# Mutating a nanobody against a Burkholderiaceae acylphosphatase

The target was an acylphosphatase from Burkholderiaceae: MNVKRLTVYANPGSLRVVAVWKSLIEHRAQVCGWSAHVNNAGGRESLSVDLVDCPAERLAIISAALSAGPMTVLTSDAESTIRSS

The starting nanobody, numbered sequentially rather than by an antibody scheme, was: QVQLQESGGGLVQAGGSLRLSCTTSGLSNINFILSWFRQAPGEEREFVGAIITNRPDTDYADSVKGRFTISRDNAKNTFYLQMNSLKTEDTAVYYCAALLLSGNPRSPAKIYWGQGTQVTVSS

Here is the predicted structure of the unmutated complex.
């Protein structure tokens, strides 16, 4: 099982969470986990999504689509040692 | 805990309008992505559109843009799918769903689903 992480950063109010969700669904990405930091105190906002068995080509397409907007997109390999409990 | 119930489905003529409701419980004081999906016979469930609580953040599937609108009434714990200019290809069971957005950066993915409501568009 290969887990990749997609992290999206944005200025306050600029995080387009639904756009991330839509892109993952449309590219048939399998999500095994995610975490959000939506800071009401005006700090940067982020969304991290863990994707199971996502080919690098698909991840690149998703990343490119999301980078066209006001968000900064980073990708990384998450090891299969991510704790599940 | 979290429960979702759709209502408002039915039979409608092509070109007509219909409004679906999704009544929610257990979502207070928490950010969620509130979504509509649909599934036609023999097909996979497909995304229709979504809205996030507490911010103006919406998007729709290309096949319904300009015809469908999602809205919320927080006082009634309800969100809606307004469907206009309906086509026969919109015939499906429509599901509402809620995806938890937590302040915990390591929260596992959790999606809550409703039971579905049938929409049939006749020519």
């Amino acid at each position: 099982m290969n887990v990749k992480r997609l992290t999206v950063y944005a200025n306050p109010g600029s995080l387009r969470v639904v756009a991330v969700w839509k892109s993952l669904i449309e590219h048939r990405a399998q999500v095994c986990g995610w975490s959000a930091h939506v800071n009401n105190a005006g700090g940067r906002e982020s969304l991290s999504v863990d994707l199971v068995d996502c080919p690098a080509e698909r991840l690149a397409i998703i990343s490119a689509a999301l980078s066209a907007g006001p968000m900064t997109v980073l990708t990384s390999d998450a090891e299969s040692t991510i704790r599940s409990s | 805990q979290v429960q979702l119930q759709e209502s408002g489905g039915g039979l409608v003529q092509a070109g007509g309008s219909l409004r679906l409701s999704c009544t929610t419980s257990g979502l207070s004081n928490i950010n969620f992505i509130l979504s509509w999906f649909r599934q036609a016979p023999g097909e996979e469930r497909e995304f229709v559109g979504a809205i996030i609580t507490n911010r103006p953040d919406t998007d729709y599937a290309d096949s319904v843009k300009g015809r469908f609108t999602i809205s919320r009434d927080n006082a009634k714990n309800t969100f809606y799918l307004q469907m206009n200019s309906l086509k026969t290809e919109d015939t499906a069971v429509y599901y509402c769903a809620a995806l938890l957005l937590s302040g915990n950066p390591r929260s596992p993915a959790k999606i809550y689903w409703g039971q579905g409501t049938q929409v049939t568009v006749s020519s």

All structures and binding outcomes described here were predicted by a computational model, and none was measured in an experiment.

Trial 1. We begin with p.Ile52Leu in CDR2, which was predicted to help binding. The binder's Ile52 had rested against target Val17 and Val18. Leucine kept only Val17, while binder Asp59 picked up a contact with Val18. Moving the side-chain branch away from the backbone may have let CDR2 settle more comfortably around these two helical valines. This variant became the baseline, the best design so far and the parent of the next trial.

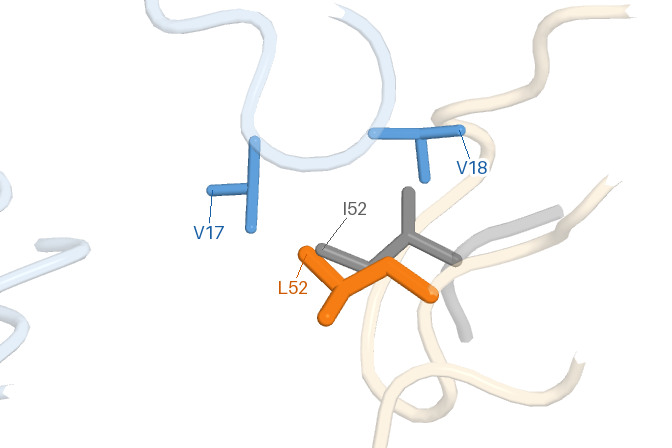
The p.Ile52Leu site, with the old side chain in gray, the new one in orange, and target Val17 and Val18 in blue. Each close-up shows one of several predicted models, with close polar atoms joined by dashes; some don't hold up in repeat predictions, and the text doesn't count them.

Trial 2. With p.Ile33Leu in CDR1 and p.Ile51Ser in CDR2, predicted engagement with the target remained about steady. Binder Ile33 had touched target Val17, Trp21 and Trp34, and leucine traded Trp34 for Val18. Position 51 only grazed target Val18 with either residue. Binder Asp59 and Ala109 also lost their respective contacts with target Val18 and Val31. The packing seemed to have been rearranged without net benefit, and neither mutation was kept.

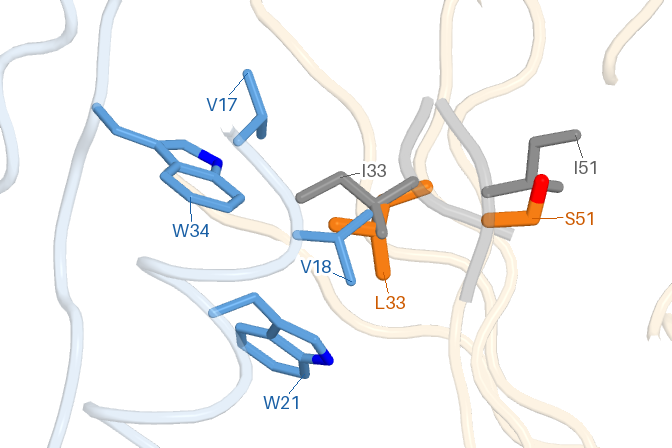
The p.Ile33Leu and p.Ile51Ser sites with target Val17, Val18, Trp21 and Trp34.

Trial 3. Under p.Asn31Leu in CDR1, the modelled interface became stronger. The asparagine had no lasting partner, whereas leucine brushed target Ala36 and Val38. A nonpolar side chain plausibly suited this small hydrophobic patch, although such light contact was thin evidence for a cause. Leu31 joined the baseline.

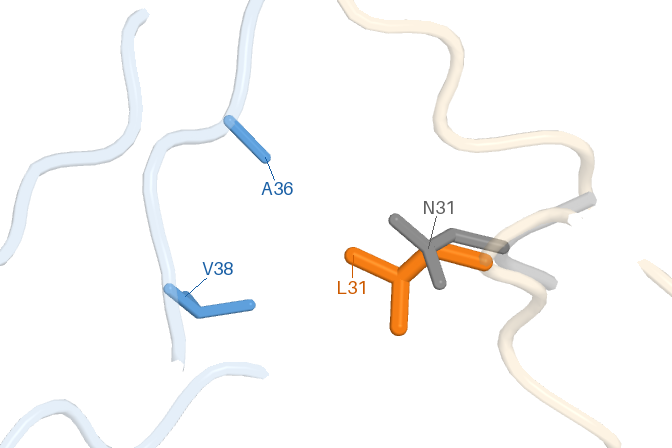
The p.Asn31Leu site with target Ala36 and Val38.

Trial 4. Within CDR2, p.Arg55Thr was computed to disfavor binding. The arginine had formed a salt bridge with target Glu45 and a hydrogen bond to the backbone of target Leu15. Threonine, short and uncharged, made no persistent contact, so the loss of both polar links was the likely cost. Arg55 stayed.

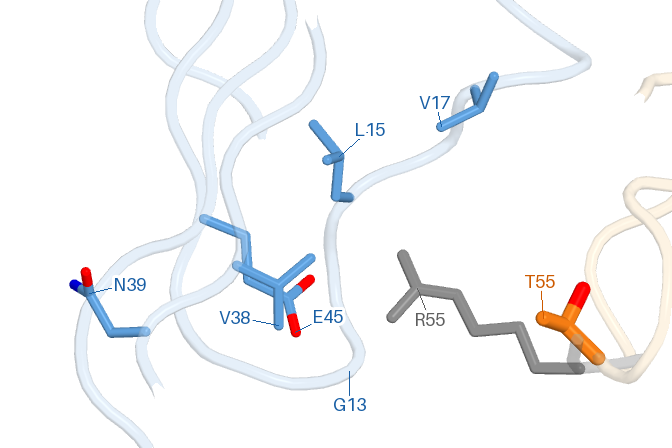
The p.Arg55Thr site with target residues including Gly13, Leu15, Val38 and Glu45.

Trial 5. For p.Pro56Asn in CDR2, predicted binding moved in neither direction. Neither residue made regular contact with the target, and the loop apparently tolerated losing the backbone restraint of the proline ring. The baseline was unchanged.

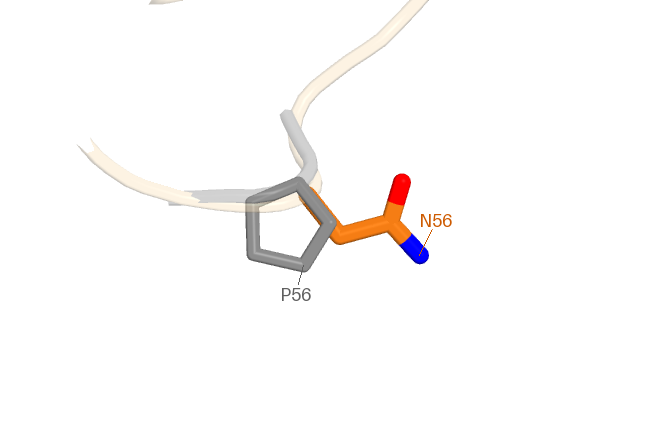
The p.Pro56Asn site, with no target residue near enough to draw.

Trial 6. Next came p.Thr53Ser in CDR2, which helped binding in the prediction. The mutation removed a methyl group and preserved the hydroxyl. Neither side chain had a consistent partner on the target, so the contacts did not explain the gain. Ser53 was carried forward.

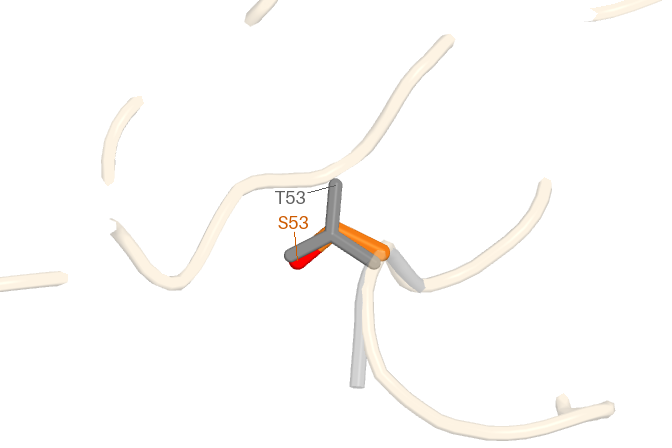
The p.Thr53Ser site, with no target residue within drawing range.

Trial 7. The p.Asp57Ser variant's engagement with the target was predicted to fade. In CDR2, Asp57 had lain against target Arg16 and Val18 and hydrogen-bonded to the backbone of Val17 and Val18. Those two residues begin a helix, where exposed amide groups make good partners for a carboxylate. Serine merely skimmed Val18, and binder Arg55 also lost its hydrogen bond to target Leu15, suggesting that the aspartate helped position its neighbor. The mutation was dropped.

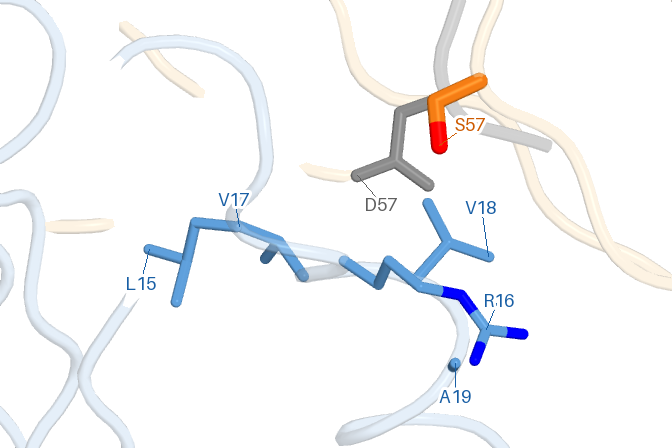
The p.Asp57Ser site with the target stretch from Leu15 to Ala19.

Trial 8. Under p.Arg106Pro and p.Ala109Val, both in CDR3, the modelled interface became neither clearly stronger nor weaker. Arg106 had lacked a stable contact, while proline lay against target Trp34 and Ser35, and binder Asn104 gained a hydrogen bond to that serine. Val109 preserved the alanine's packing against target Val31 and Cys32 but lost the main-chain hydrogen bond to Cys32. The gains and the loss may have cancelled, and neither mutation was retained.

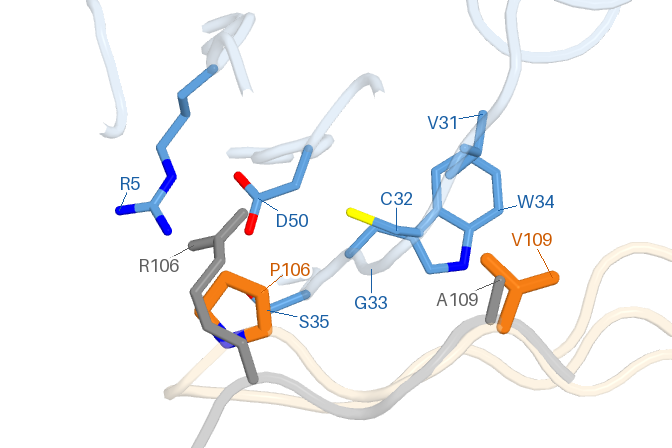
The p.Arg106Pro and p.Ala109Val sites with target residues including Val31, Cys32, Trp34 and Ser35.

Trial 9. In CDR1, p.Leu31Phe disfavored predicted binding. The baseline's Leu31 by now sat against target Val38, and the phenyl ring met Ala36 instead. Binder Arg55 lost both its contact with target Gly13 and its hydrogen bond to Leu15. The larger, stiffer side chain may have disturbed the adjacent CDR2 loop, so added hydrophobic bulk brought no advantage here. Leucine remained.

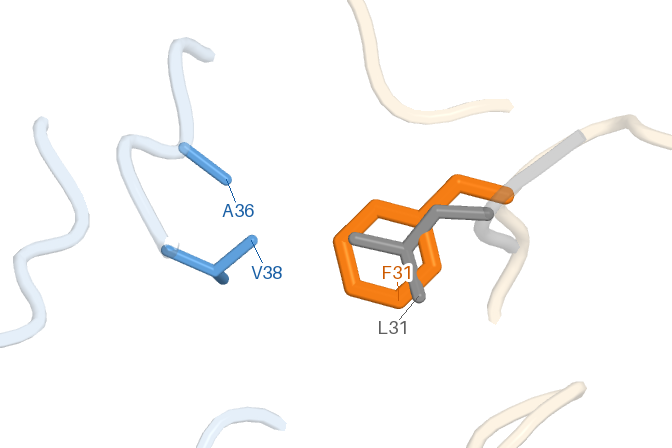
The p.Leu31Phe site with target Ala36 and Val38.

Trial 10. For p.Arg55Ser in CDR2 together with p.Lys110Arg in CDR3, the direction of predicted binding was downward. Ser55 gave up the packing against target Gly13, the hydrogen bond to the Leu15 backbone and the salt bridge with Glu45. Binder position 110 had no settled contact before or after. That made position 55 the likelier cause, although this trial could not separate the two. Both mutations were discarded.

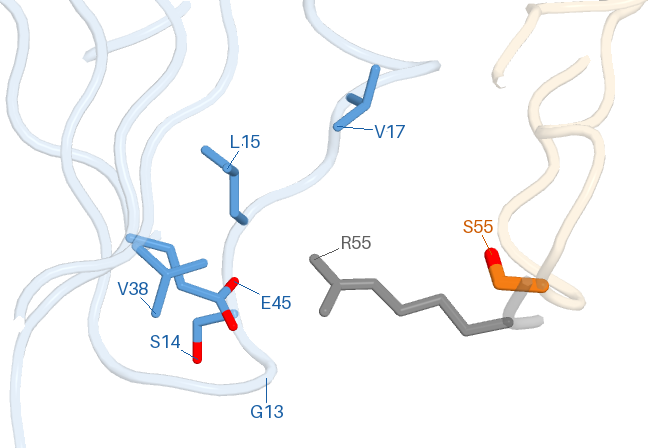
The p.Arg55Ser site with target residues including Gly13, Leu15 and Glu45.

Trial 11. Then came p.Ser35Arg in the binder's CDR1, which was predicted to hurt binding severely. The serine had hydrogen-bonded to target Trp21, a ring also contacted by the binder's hydrophobic side chains. With arginine, the nanobody could not be placed reliably on the target, so no new contacts could be assigned. Most likely there was no room for a long, charged side chain beside the indole. The baseline kept its serine.

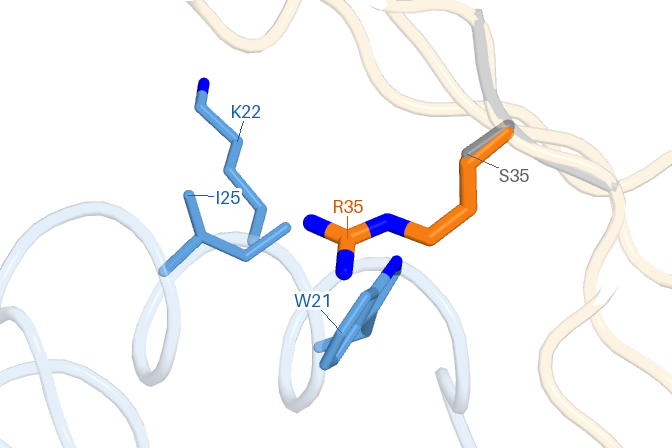
The p.Ser35Arg variant laid onto the earlier design's pose, with target Trp21, Lys22 and Ile25.

Trial 12. The p.Arg106Ala variant's computed engagement with the target held roughly steady. Neither residue kept a contact with the target from this CDR3 position, which suggested that the arginine's length and charge contributed little in this baseline. The mutation was not adopted.

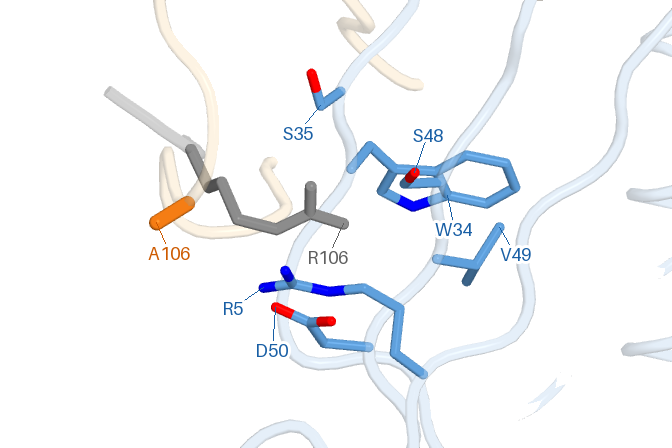
The p.Arg106Ala site with target residues including Arg5, Trp34, Ser35 and Asp50.

Trial 13. Under p.Asp57Leu in CDR2, the predicted interface became much weaker. Leucine nestled against target Arg16, Val17 and Val18, but its side chain could not accept hydrogen bonds from their backbone. Binder Arg55 also came away from target Gly13 and Leu15. Since leucine roughly resembles aspartate in shape, the result pointed to the carboxylate as the important feature, with nonpolar packing a poor substitute. Asp57 was retained.

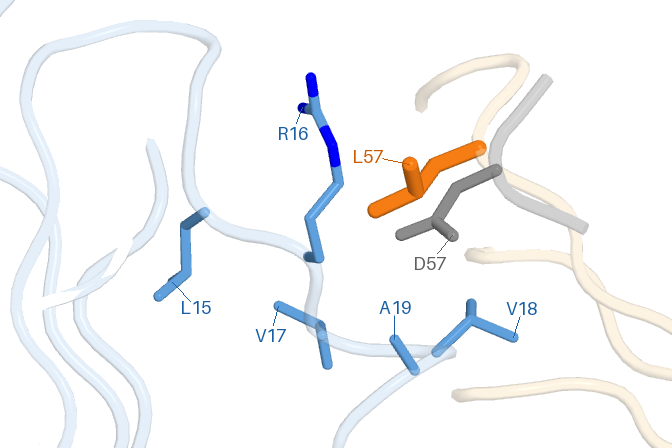
The p.Asp57Leu site with target Leu15, Arg16, Val17, Val18 and Ala19.

Trial 14. On its own, p.Arg55Ser in CDR2 disfavored binding in the model. The contacts with target Gly13, Leu15 and Glu45 disappeared again. Binder Asp62 also lost a salt bridge with target Lys22, while binder Ala109 gained a contact with target Gly33. The serine was thus enough to cause a decline without p.Lys110Arg. Like threonine, it probably lacked the reach and charge this position needed, and the baseline stood.

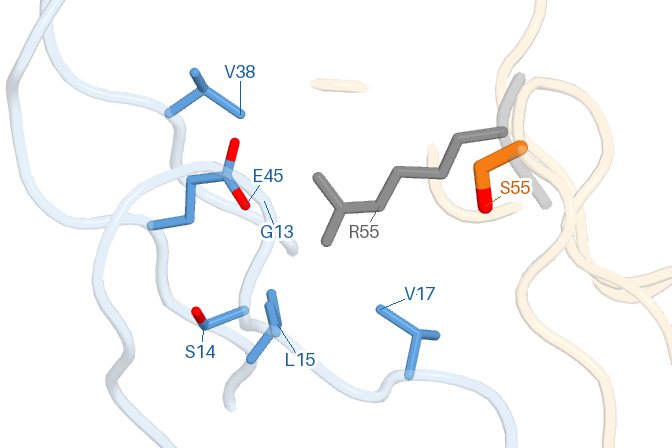
The p.Arg55Ser site with target Gly13, Ser14, Leu15, Val17, Val38 and Glu45.

Trial 15. For p.Pro56Asn in CDR2 combined with p.Leu101Glu in CDR3, predicted binding moved upward. Position 56 still had no regular partner. Leu101 had leaned on target Trp34 and Ala36, whereas glutamate lay along target Trp34 and Ser35 and hydrogen-bonded to that serine and the Ala36 backbone. Binder Leu31 and Ile33 gained contacts with target Trp34, as did Asp59 with target Val18, while Arg55 and Ala109 let go of target Gly13 and Val31, respectively. Because p.Pro56Asn alone had been neutral on an earlier baseline, Glu101 was the probable source of the gain. Its methylene groups could still cover the tryptophan while its carboxylate met the strand's polar groups. Both mutations entered the baseline.

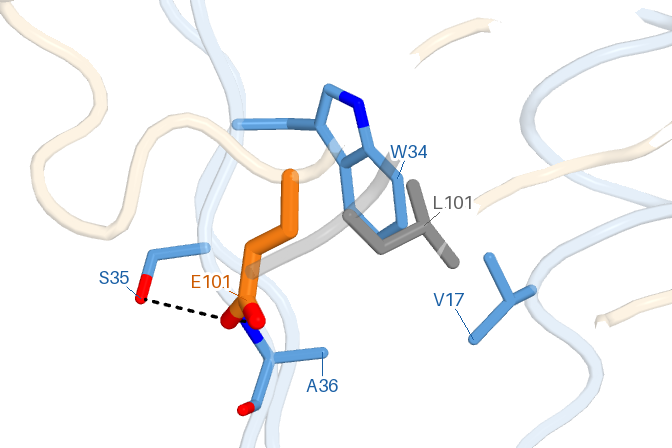
The p.Leu101Glu site with target Val17, Trp34, Ser35 and Ala36.

Trial 16. We turn to p.Asp59Tyr in CDR2, which hurt predicted binding greatly. The aspartate had touched target Val18 and formed a salt bridge with Lys22. With tyrosine, the nanobody adopted a different pose, in which the new residue met target Trp21, Leu24, Ile25 and Val31 and hydrogen-bonded to the backbone of Leu24 and Ile25. Losing the charge pair while adding a large ring probably upset the original arrangement, and the new contacts did not make up for it. The mutation was rejected.

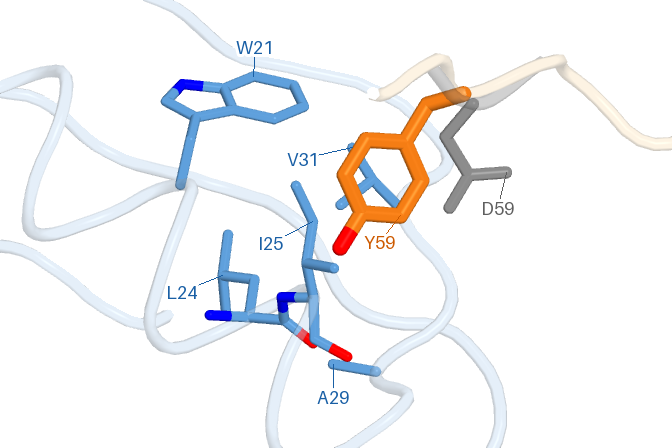
The p.Asp59Tyr site, with the old binder laid onto the new pose, beside target Trp21, Leu24, Ile25, Ala29 and Val31.

Trial 17. The p.Ala50Val variant's modelled engagement with the target fell sharply. Both residues touched target Val18 from CDR2, but the surrounding contacts changed. Binder Asp57 gained a salt bridge with target Arg16, and the backbone of binder Thr58 hydrogen-bonded to the same arginine. Meanwhile Asp57 lost its bond to the Val18 backbone, and framework Phe37 parted from target Ile25. Two extra methyl groups may have wedged the target helix out of its seat. Ala50 stayed.

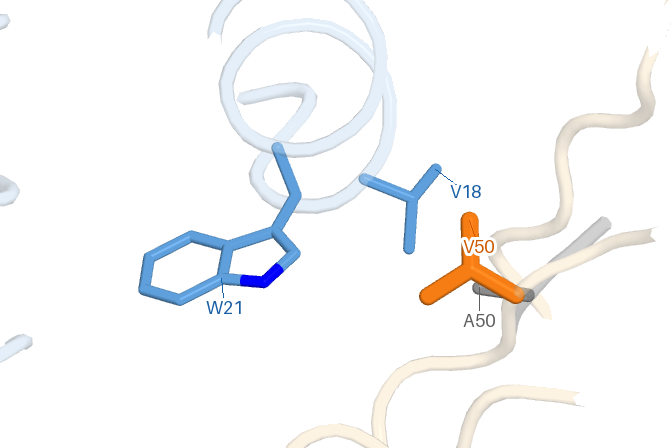
The p.Ala50Val site with target Val18 and Trp21.

Trial 18. Under p.Asp57Phe in CDR2, the computed interface became far weaker. The pose shifted, and the ring lay against target Gly13 and Leu15, with the hydrogen bonds to Val17 and Val18 gone. Binder Leu31 lost target Trp34, and binder Arg55 lost its links to target Leu15 and Val38. As with serine and leucine, the missing carboxylate was the likely problem, perhaps compounded here by bulk. The baseline was left as it was.

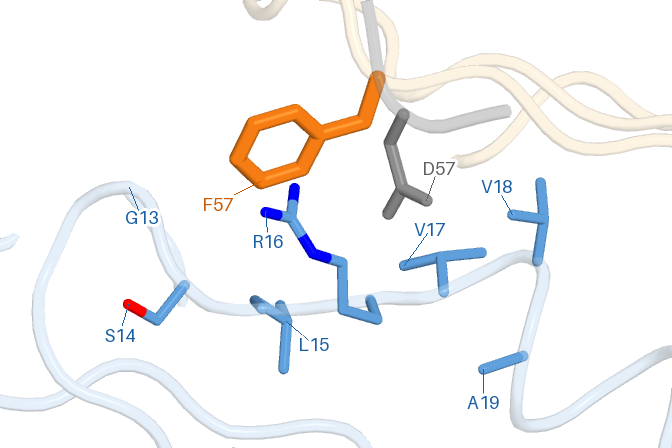
The p.Asp57Phe site with the target stretch from Gly13 to Ala19.

The best design was the baseline set in trial 15, carrying p.Asn31Leu, p.Ile52Leu, p.Thr53Ser, p.Pro56Asn and p.Leu101Glu. It was predicted to bind far better than the starting nanobody, and its interface was modelled with confidence.

Its sequence was: QVQLQESGGGLVQAGGSLRLSCTTSGLSNILFILSWFRQAPGEEREFVGAILSNRNDTDYADSVKGRFTISRDNAKNTFYLQMNSLKTEDTAVYYCAALLESGNPRSPAKIYWGQGTQVTVSS

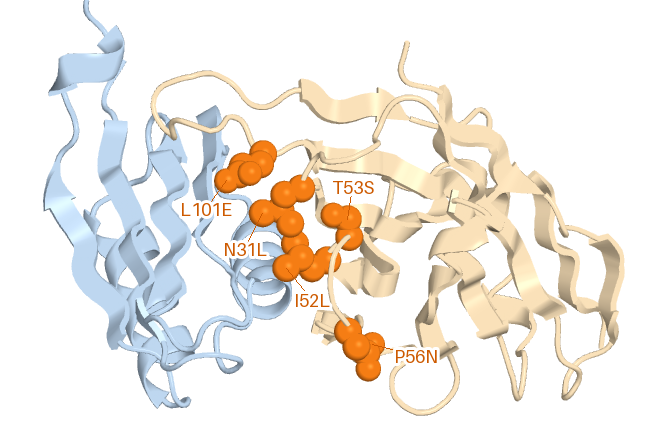
The whole final complex, with the target in pale blue, the binder in pale orange and the side chains that differ from the start as orange spheres.

Overall, the predictions favored a binder with three charged anchors in CDR2: Arg55 reaching target Glu45 and the Leu15 backbone, Asp57 capping the target helix at Val17 and Val18, and Asp59 pairing with target Lys22. Against that helix they favored small residues at binder positions 35 and 50, serine beside target Trp21 and alanine beside Val18. Binder Ile33, Phe37, Phe47, Leu52 and Leu99 supplied the surrounding hydrophobic surface, although the two phenylalanines and Leu99 were never varied.

Along the target strand from Cys32 to Ala36, the favored design combined CDR3 main-chain hydrogen bonds with leucine at binder position 31 and a glutamate at 101 that could both pack and accept hydrogen bonds. Serine was preferred over threonine at 53, for no evident reason. The predictions argued against short, neutral residues at 55, removing the carboxylate at 57, aromatic rings at 31 or 59, and extra bulk at 35 or 50.